# Designing a nanobody against a Clostridium thioesterase-like protein

A leucine near the beginning of the target chain offers a binder two handles: a greasy side chain to lean on and a backbone to hydrogen-bond with. It belongs to a fluoroacetyl-CoA-specific thioesterase-like domain-containing protein from Clostridium, and the binder is a 120-residue nanobody. Every structure and effect described here comes from comparing computed models, with nothing measured.

Target sequence: MDFNALFKIGETLVNEYIVKSEDTADFIGNKGVTTLSTPSMIRFIEDTANHIVVDNMPQNYRSVGTKINVEHINPTSINTKVTVKATLVAIEGRKLSYTVEAFNEKCKIGFGIYEQHIINLGNFLSKD

Starting nanobody: DVQLVESGGGLVQPGGSLRLSCAASGDTISKYIMGWYRQAPGKQRELVATINRKGRSAYADSVKGRFTISRDNAKNTVYLQMNSLRPEDTAVYYCNALRYDRDGERYTYWGQGTLVTVSS

Co-folded model of the target and the binder:
């Protein structure tokens, strides 16, 4: 099956998140730093890119992240909206490549590259 | 929940054509990735064609160029136009609807199937 026909280079998805207490650096052990943690910003980025796959792919296909290269360049307070933009820039077989950007209500807070592979869930799990 | 009812199956000679319909009720198909699957006796169910919410389609290699999936969101119906039918296309054909909610939980629904027989 040629599933590349289900995607279009330049396709962009925008998701919004509210920074919760569990999304802060304080929650992950950096006590008193009550701003969005870098791991949580990365989670928002991967979640956004995954929605491009699940929104387009039929049953039993998923994606798995294989590369994340991002910079976290500005802080974001609890209860602030974070907007993530993922743009599909390449399809190479089962590999999807994205440029990603994250914004709070004032400025860009992160940017970079995300890569993932499309898998058939039955085949992937049988490989152990 | 969405309920799916397939129709249009039957007996056809090799080289013939059939058009399958999948009528949906209980929810609008505009929210769903739609697909046609088939299962021949003793075989696993296989994906034949899929169409996403943006109207982009993909096909199994065995049917590419012969089958066309389409969706009509206003009529809440998905179609499979099957041309140049071969005996190996004989199967029960199933309609499938797939969506995810905001929490990432997957919802999938199946019809009861319609039999297509291509006799030599």
């Amino acid at each position: 099956m040629d599933f590349n026909a289900l995607f279009k280079i330049g396709e962009t998805l925008v998701n919004e998140y509210i920074v919760k207490s569990e999304d802060t650096a304080d929650f992950i052990g950096n006590k008193g730093v009550t701003t969005l943690s870098t791991p949580s910003m990365i989670r928002f980025i991967e979640d956004t890119a995954n929605h491009i796959v699940v929104d387009n792919m039929p049953q039993n296909y998923r994606s798995v992240g294989t590369k994340i290269n991002v910079e976290h360049i500005n802080p974001t307070s609890i209860n602030t909206k974070v907007t993530v933009k993922a743009t599909l820039v390449a399809i190479e077989g089962r590999k999807l490549s994205y440029t990603v950007e994250a914004f709070n209500e004032k400025c860009k807070i992160g940017f970079g590259i995300y890569e993932q592979h499309i898998i058939n869930l039955g085949n992937f799990l049988s490989k152990d | 929940d969405v309920q799916l009812v397939e129709s249009g199956g039957g007996l056809v000679q090799p080289g013939g054509s059939l058009r399958l319909s999948c009528a949906a009720s209980g929810d609008t198909i505009s929210k769903y990735i739609m697909g046609w699957y088939r299962q021949a006796p003793g075989k696993q169910r296989e994906l034949v064609a899929t169409i996403n919410r943006k109207g982009r389609s993909a096909y199994a290699d065995s049917v590419k160029g012969r089958f066309t999936i389409s969706r009509d969101n206003a009529k809440n119906t998905v179609y499979l136009q099957m041309n140049s039918l071969r005996p190996e296309d004989t199967a029960v054909y199933y309609c499938n609807a797939l969506r995810y909610d905001r929490d990432g939980e997957r919802y999938t629904y199946w019809g009861q199937g319609t039999l297509v027989t291509v006799s030599s």

Numbering runs sequentially along each chain, without an antibody scheme. At the outset, the nanobody's second binding loop, CDR2, holds that leucine, target Leu6, along with target Glu11, Asp55 and Asn56. CDR3 lies against target Val54, Pro58 and Gln59. Each mutant is made from the best nanobody so far, the parent, and compared with it.

1. Q: Is Arg53Asn something I'd regret ordering? A: Probably; predicted binding gets worse. In CDR2, Arg53 forms a salt bridge with target Asp55, while the shorter, neutral asparagine finds no lasting partner. Losing that charge pair is the likely cost, although CDR3 contacts also shift.

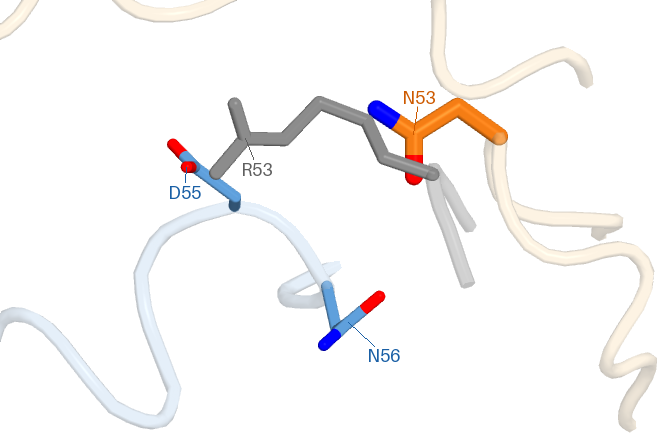
Arg53Asn is shown near target Asp55 and Asn56, with the old side chain gray, the new one orange and target residues blue. Each close-up shows one of several predicted models, with close polar atoms joined by dashes; the text counts only contacts that most of the models share.

2. Q: If Leu98Asn were made, would binding suffer? A: No, it is predicted to improve, and this mutant becomes the parent. This CDR3 position moves from resting on target Pro58 to resting on target Gln59. A small amide plausibly suits that polar neighbour better than leucine does.

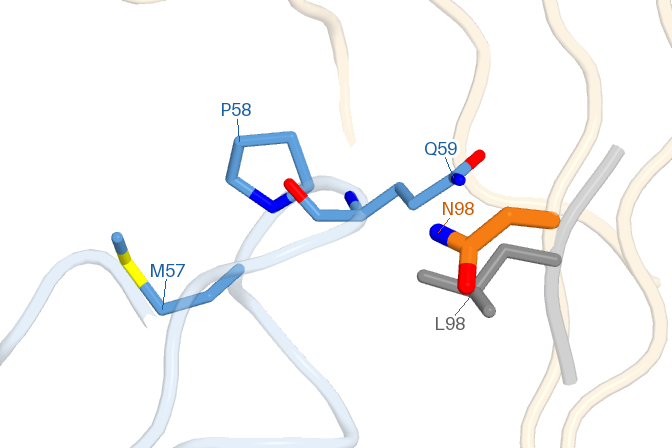
Leu98Asn appears with target Met57, Pro58 and Gln59.

3. Q: Does Tyr59Phe sacrifice binding strength? A: No, modelled strength is about the same, and the parent stays. Either ring at this CDR2 position only grazes target Met1 and Asp2, so the tyrosine hydroxyl seems to contribute little.

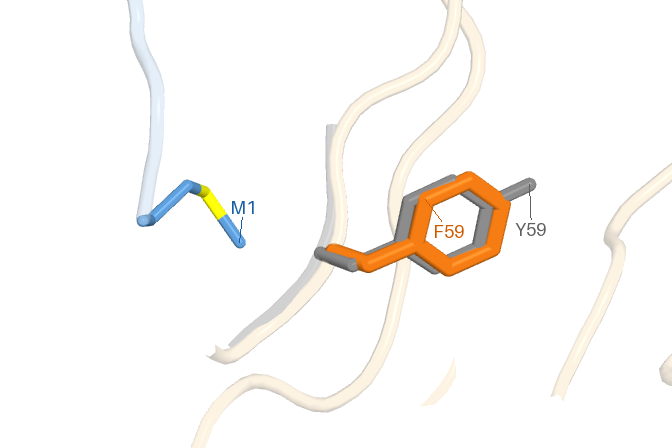
Tyr59Phe is drawn beside target Met1.

4. Q: Better, worse or tie for Ile33Val with Tyr100Trp? A: Roughly a tie in the prediction, so neither is kept. In CDR1, valine sits against target Asn56 and Met57 just as isoleucine does. In CDR3, tryptophan keeps tyrosine's contact with target Val54 and adds target Arg62, while the binder's Lys64 loses its salt bridge to target Asp2. The effects may be small or may cancel.

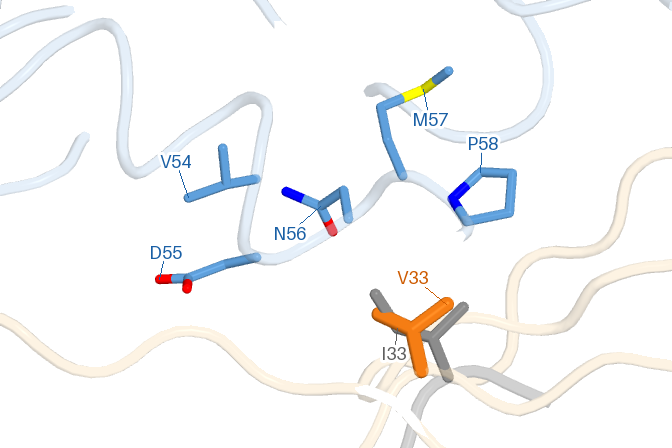
Ile33Val is shown with target residues Val54 through Pro58.

5. Q: Should I expect Ile33Arg to leave binding intact, or change it? A: Expect a change for the worse. Arginine retains the contacts with target Asn56 and Met57 and adds hydrogen bonds to the backbone of target Val54 and Met57. The contacts alone do not explain the decline.

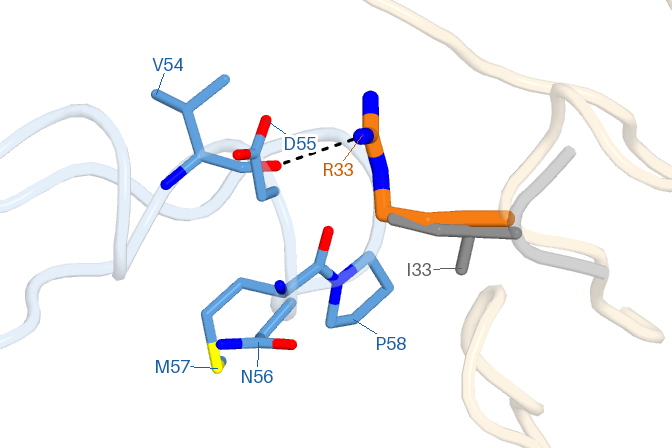
Ile33Arg appears alongside target Val54, Asn56 and Met57.

6. Q: Would I regret ordering Asn52Asp? A: Probably; predicted binding is far worse. Asn52 in CDR2 hydrogen-bonds to both target Asn56 and the backbone of target Leu6. The mutant cannot be placed reliably on the target, so its contacts are unknown. Aspartate has a similar shape but carries a negative charge and lacks the amide's hydrogen-bond donor, and either difference could matter.

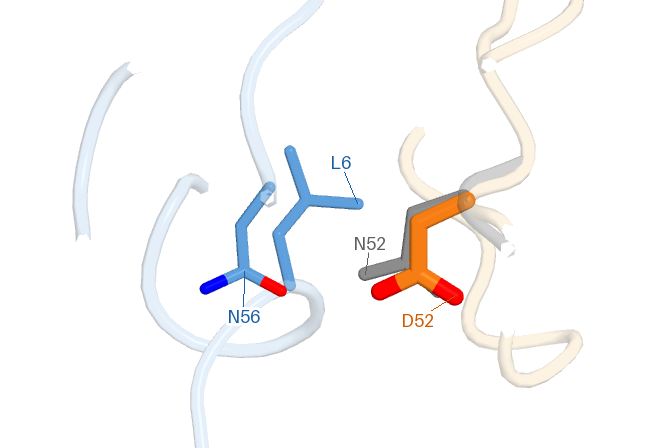
Asn52Asp is overlaid on the parent's pose, near target Leu6 and Asn56.

7. Q: Would binding suffer with Arg56His and Asn96Gly together? A: Yes, it is predicted to suffer. Arg56 in CDR2 leans on target Leu6, bonds to its backbone and forms a salt bridge with target Glu11; histidine merely brushes target Ala5 and Leu6. In CDR3, glycine gives up Asn96's hydrogen bond to target Gln59. New contacts from the binder's Asn98 and Arg106 apparently fail to compensate, and either substitution could be responsible.

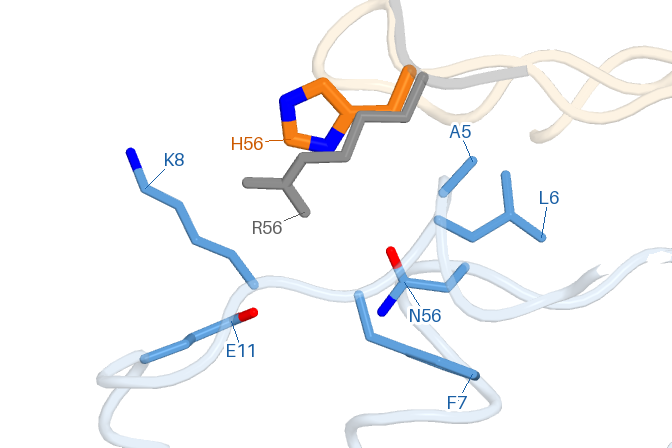
Arg56His is shown with target Ala5, Leu6 and Glu11.

8. Q: Does Arg56Lys sacrifice binding strength? A: Yes, computed strength drops. Lysine keeps the positive charge and still rests on target Leu6, but the backbone hydrogen bond and the bridge to target Glu11 both go. The site seems to need arginine's reach and its branched set of hydrogen-bond donors.

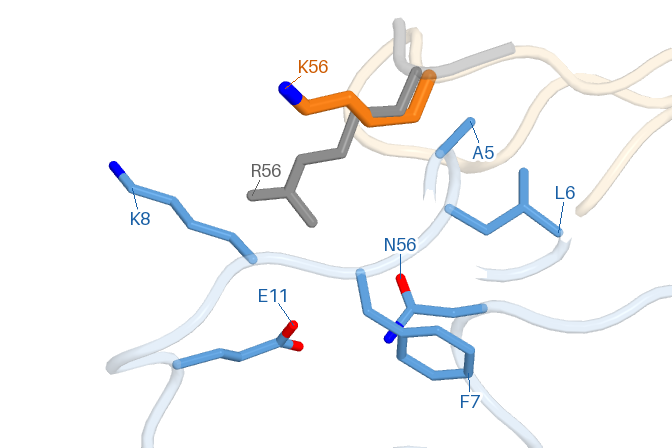
Arg56Lys is drawn near target Leu6 and Glu11.

9. Q: Is Thr50Asp better, worse or a tie? A: Worse, as modelled. Thr50 in CDR2 nestles against target Leu6 and Pro58, and aspartate keeps only the proline contact. The binder's Lys64 also loses its salt bridge. A charged carboxylate is probably a poor match for these nonpolar neighbours.

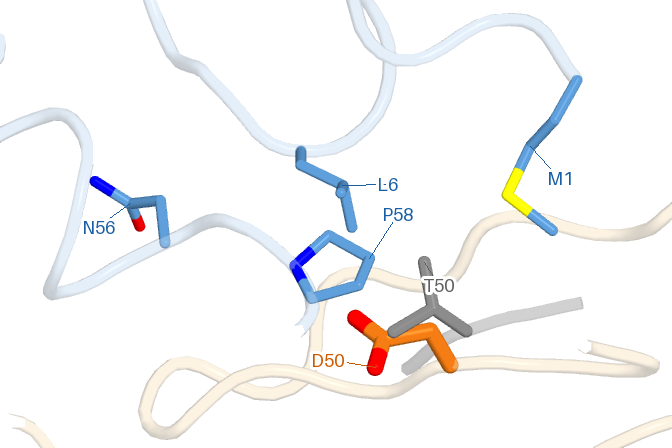
Thr50Asp appears with target Met1, Leu6, Asn56 and Pro58.

10. Q: Should Arg56Ser with Ala58Val leave binding intact, or change it? A: The predicted change is for the worse. Serine still touches target Leu6 but loses arginine's hydrogen bond and salt bridge. Valine, also in CDR2, adds target Phe3 to alanine's contacts with target Met1 and Leu6. Nearby packing rearranges, with the binder's Thr50 leaving target Leu6. The result fits a need for arginine, but valine's own effect is unresolved.

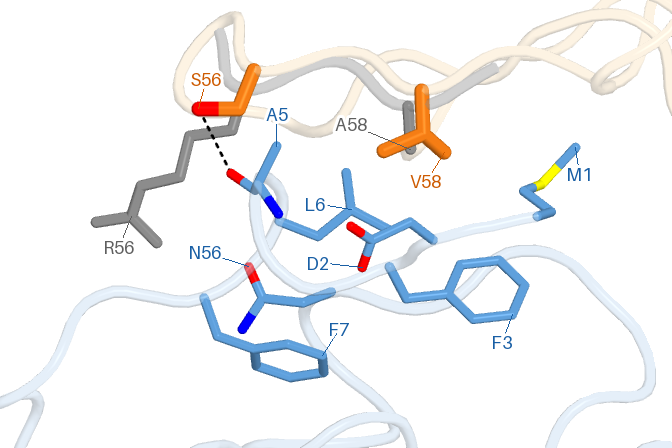
Arg56Ser and Ala58Val are shown with target Met1, Phe3 and Leu6.

11. Q: Is Arg56Pro with Tyr59His an order I'd regret? A: Probably; computed binding weakens. Proline makes only glancing contact with target Ala5 and Leu6, and histidine, like tyrosine, hardly reaches target Met1 and Asp2. The missing arginine interactions are a plausible cause, though neither substitution is tested alone.

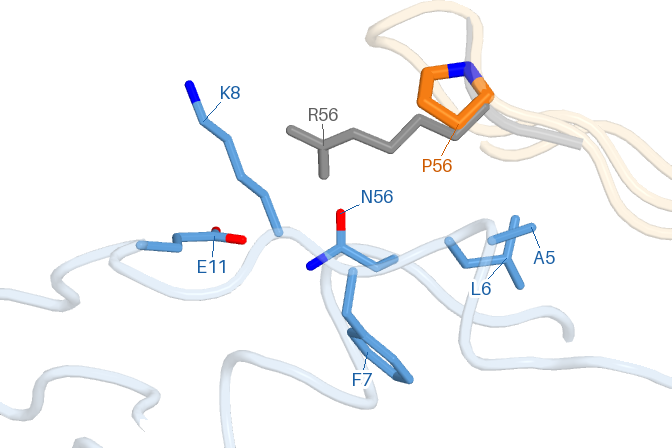
Arg56Pro is drawn beside target Ala5, Leu6 and Glu11.

12. Q: If Asn52Ser and Ser57Lys were made, would binding suffer? A: Yes, according to the prediction. Serine preserves asparagine's hold on target Asn56 but misses the backbone of target Leu6. Position 57, also in CDR2, skims target Ala5 and Leu6 either way. Elsewhere the binder gains framework and CDR3 contacts, but its Asn96 lets go of target Gln59, so the lost backbone bond is only one candidate explanation.

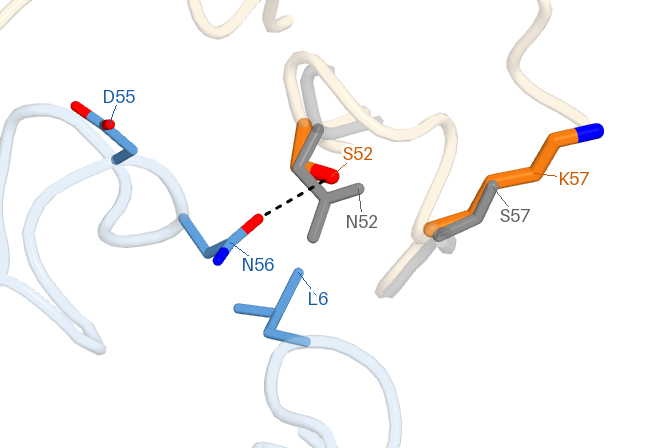
Asn52Ser and Ser57Lys appear with target Leu6, Asp55 and Asn56.

13. Q: Does Arg106Leu sacrifice binding strength? A: No, predicted strength improves, and this mutant becomes the parent. Arg106 in CDR3 puts a positive charge close to target Arg62. Leucine removes that charge and settles against target Gln59, while the binder's Thr108 stops packing there. Relief from repulsion probably helps.

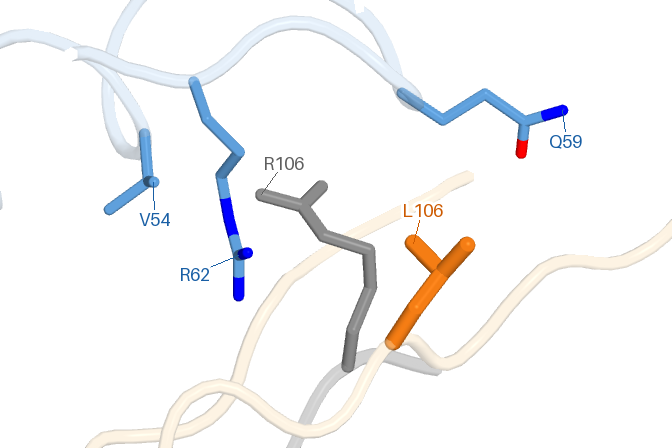
Arg106Leu is shown near target Val54, Gln59 and Arg62.

14. Q: Which tag fits Asn52Val: better, worse or tie? A: Worse, by a large predicted margin. Valine still touches target Asn56, but its side chain cannot hydrogen-bond to that residue or to the backbone of target Leu6. New bonds from the binder's Arg56 and Tyr100 do not rescue it. Together with the aspartate and serine mutants, this suggests that the amide itself matters.

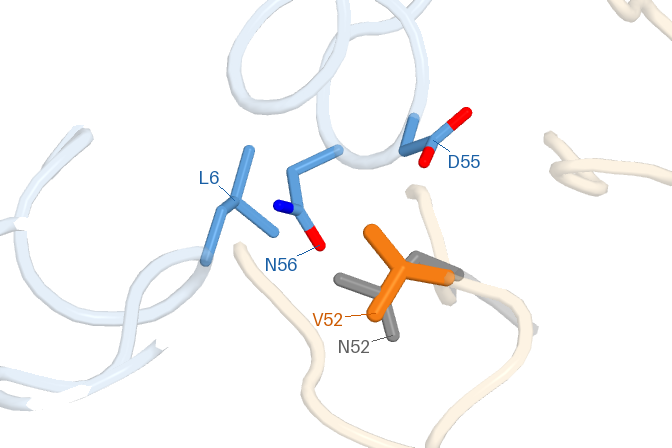
Asn52Val is drawn with target Leu6, Asp55 and Asn56.

15. Q: Should I expect Asp103Ser to leave binding intact, or change it? A: Expect it to stay about the same; the parent is retained. Neither side chain at this CDR3 position makes a persistent contact with the target, which probably explains the indifference.

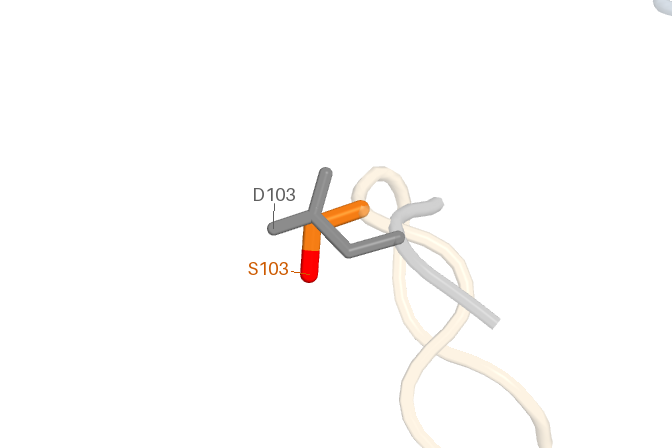
Asp103Ser is shown with no target residue close enough to draw.

16. Q: Would I regret ordering Asp101Ser with Gly104Phe? A: No, predicted binding improves, and both CDR3 substitutions are kept. Where glycine only grazes target Arg62, phenylalanine lies against target Asn50, His51, Val54 and Arg62. Position 101 goes from no stable contact to brushing target His51. The binder also gains hydrogen bonds from Arg56 to target Asn56 and from Arg102 to the backbone of target Glu16. The ring plausibly covers unused surface, but the credit belongs to the pair.

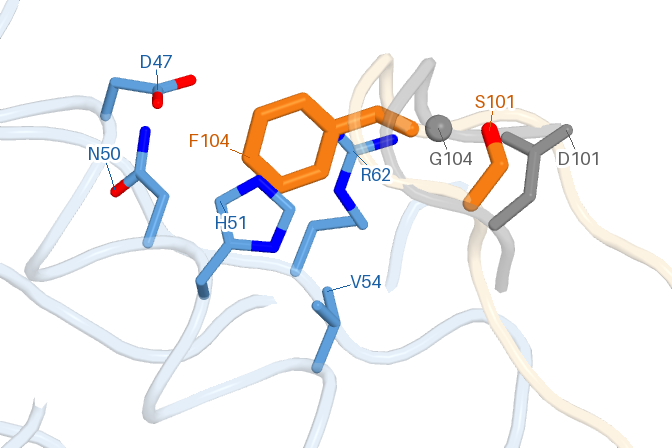
Gly104Phe and Asp101Ser appear with target Asp47, Asn50, His51, Val54 and Arg62.

The best design overall carries Leu98Asn, Asp101Ser, Gly104Phe and Arg106Leu. Its interface is confidently modelled, and it is predicted to bind far better than the starting nanobody.

Final sequence: DVQLVESGGGLVQPGGSLRLSCAASGDTISKYIMGWYRQAPGKQRELVATINRKGRSAYADSVKGRFTISRDNAKNTVYLQMNSLRPEDTAVYYCNANRYSRDFELYTYWGQGTLVTVSS

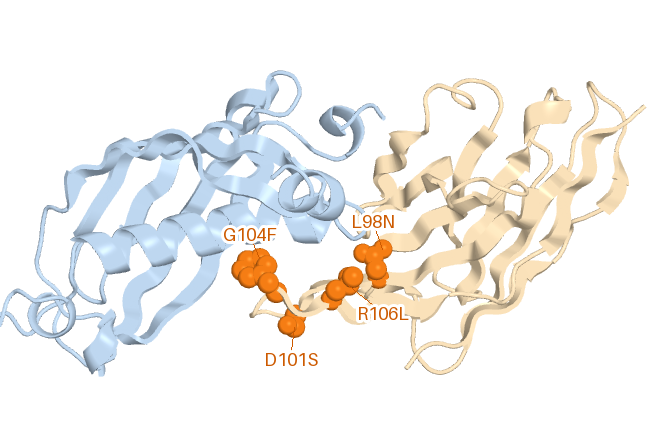
The final complex shows the target in pale blue and the binder in pale orange, with side chains that differ from the start as orange spheres.

What does this target want? In CDR2, the predictions favor Asn52 and Arg56, an amide and a long, positive hydrogen-bond donor that together engage target Leu6, Glu11 and Asn56. They also favor Arg53 opposite target Asp55, and a small, uncharged Thr50 against target Leu6 and Pro58. In CDR3, they favor polar Asn98 and nonpolar Leu106 beside target Gln59, plus the Ser101 and Phe104 pair, which sets an aromatic ring against target His51 and Val54.

The predictions tolerate phenylalanine at binder position 59 and serine at 103. They argue against arginine at 33, aspartate at 50, and a positive charge at 106 facing target Arg62. They also disfavor every mutant tried that replaces the binder's Asn52 or Arg56, even when the substitution looks as mild as Asn52Asp or Arg56Lys.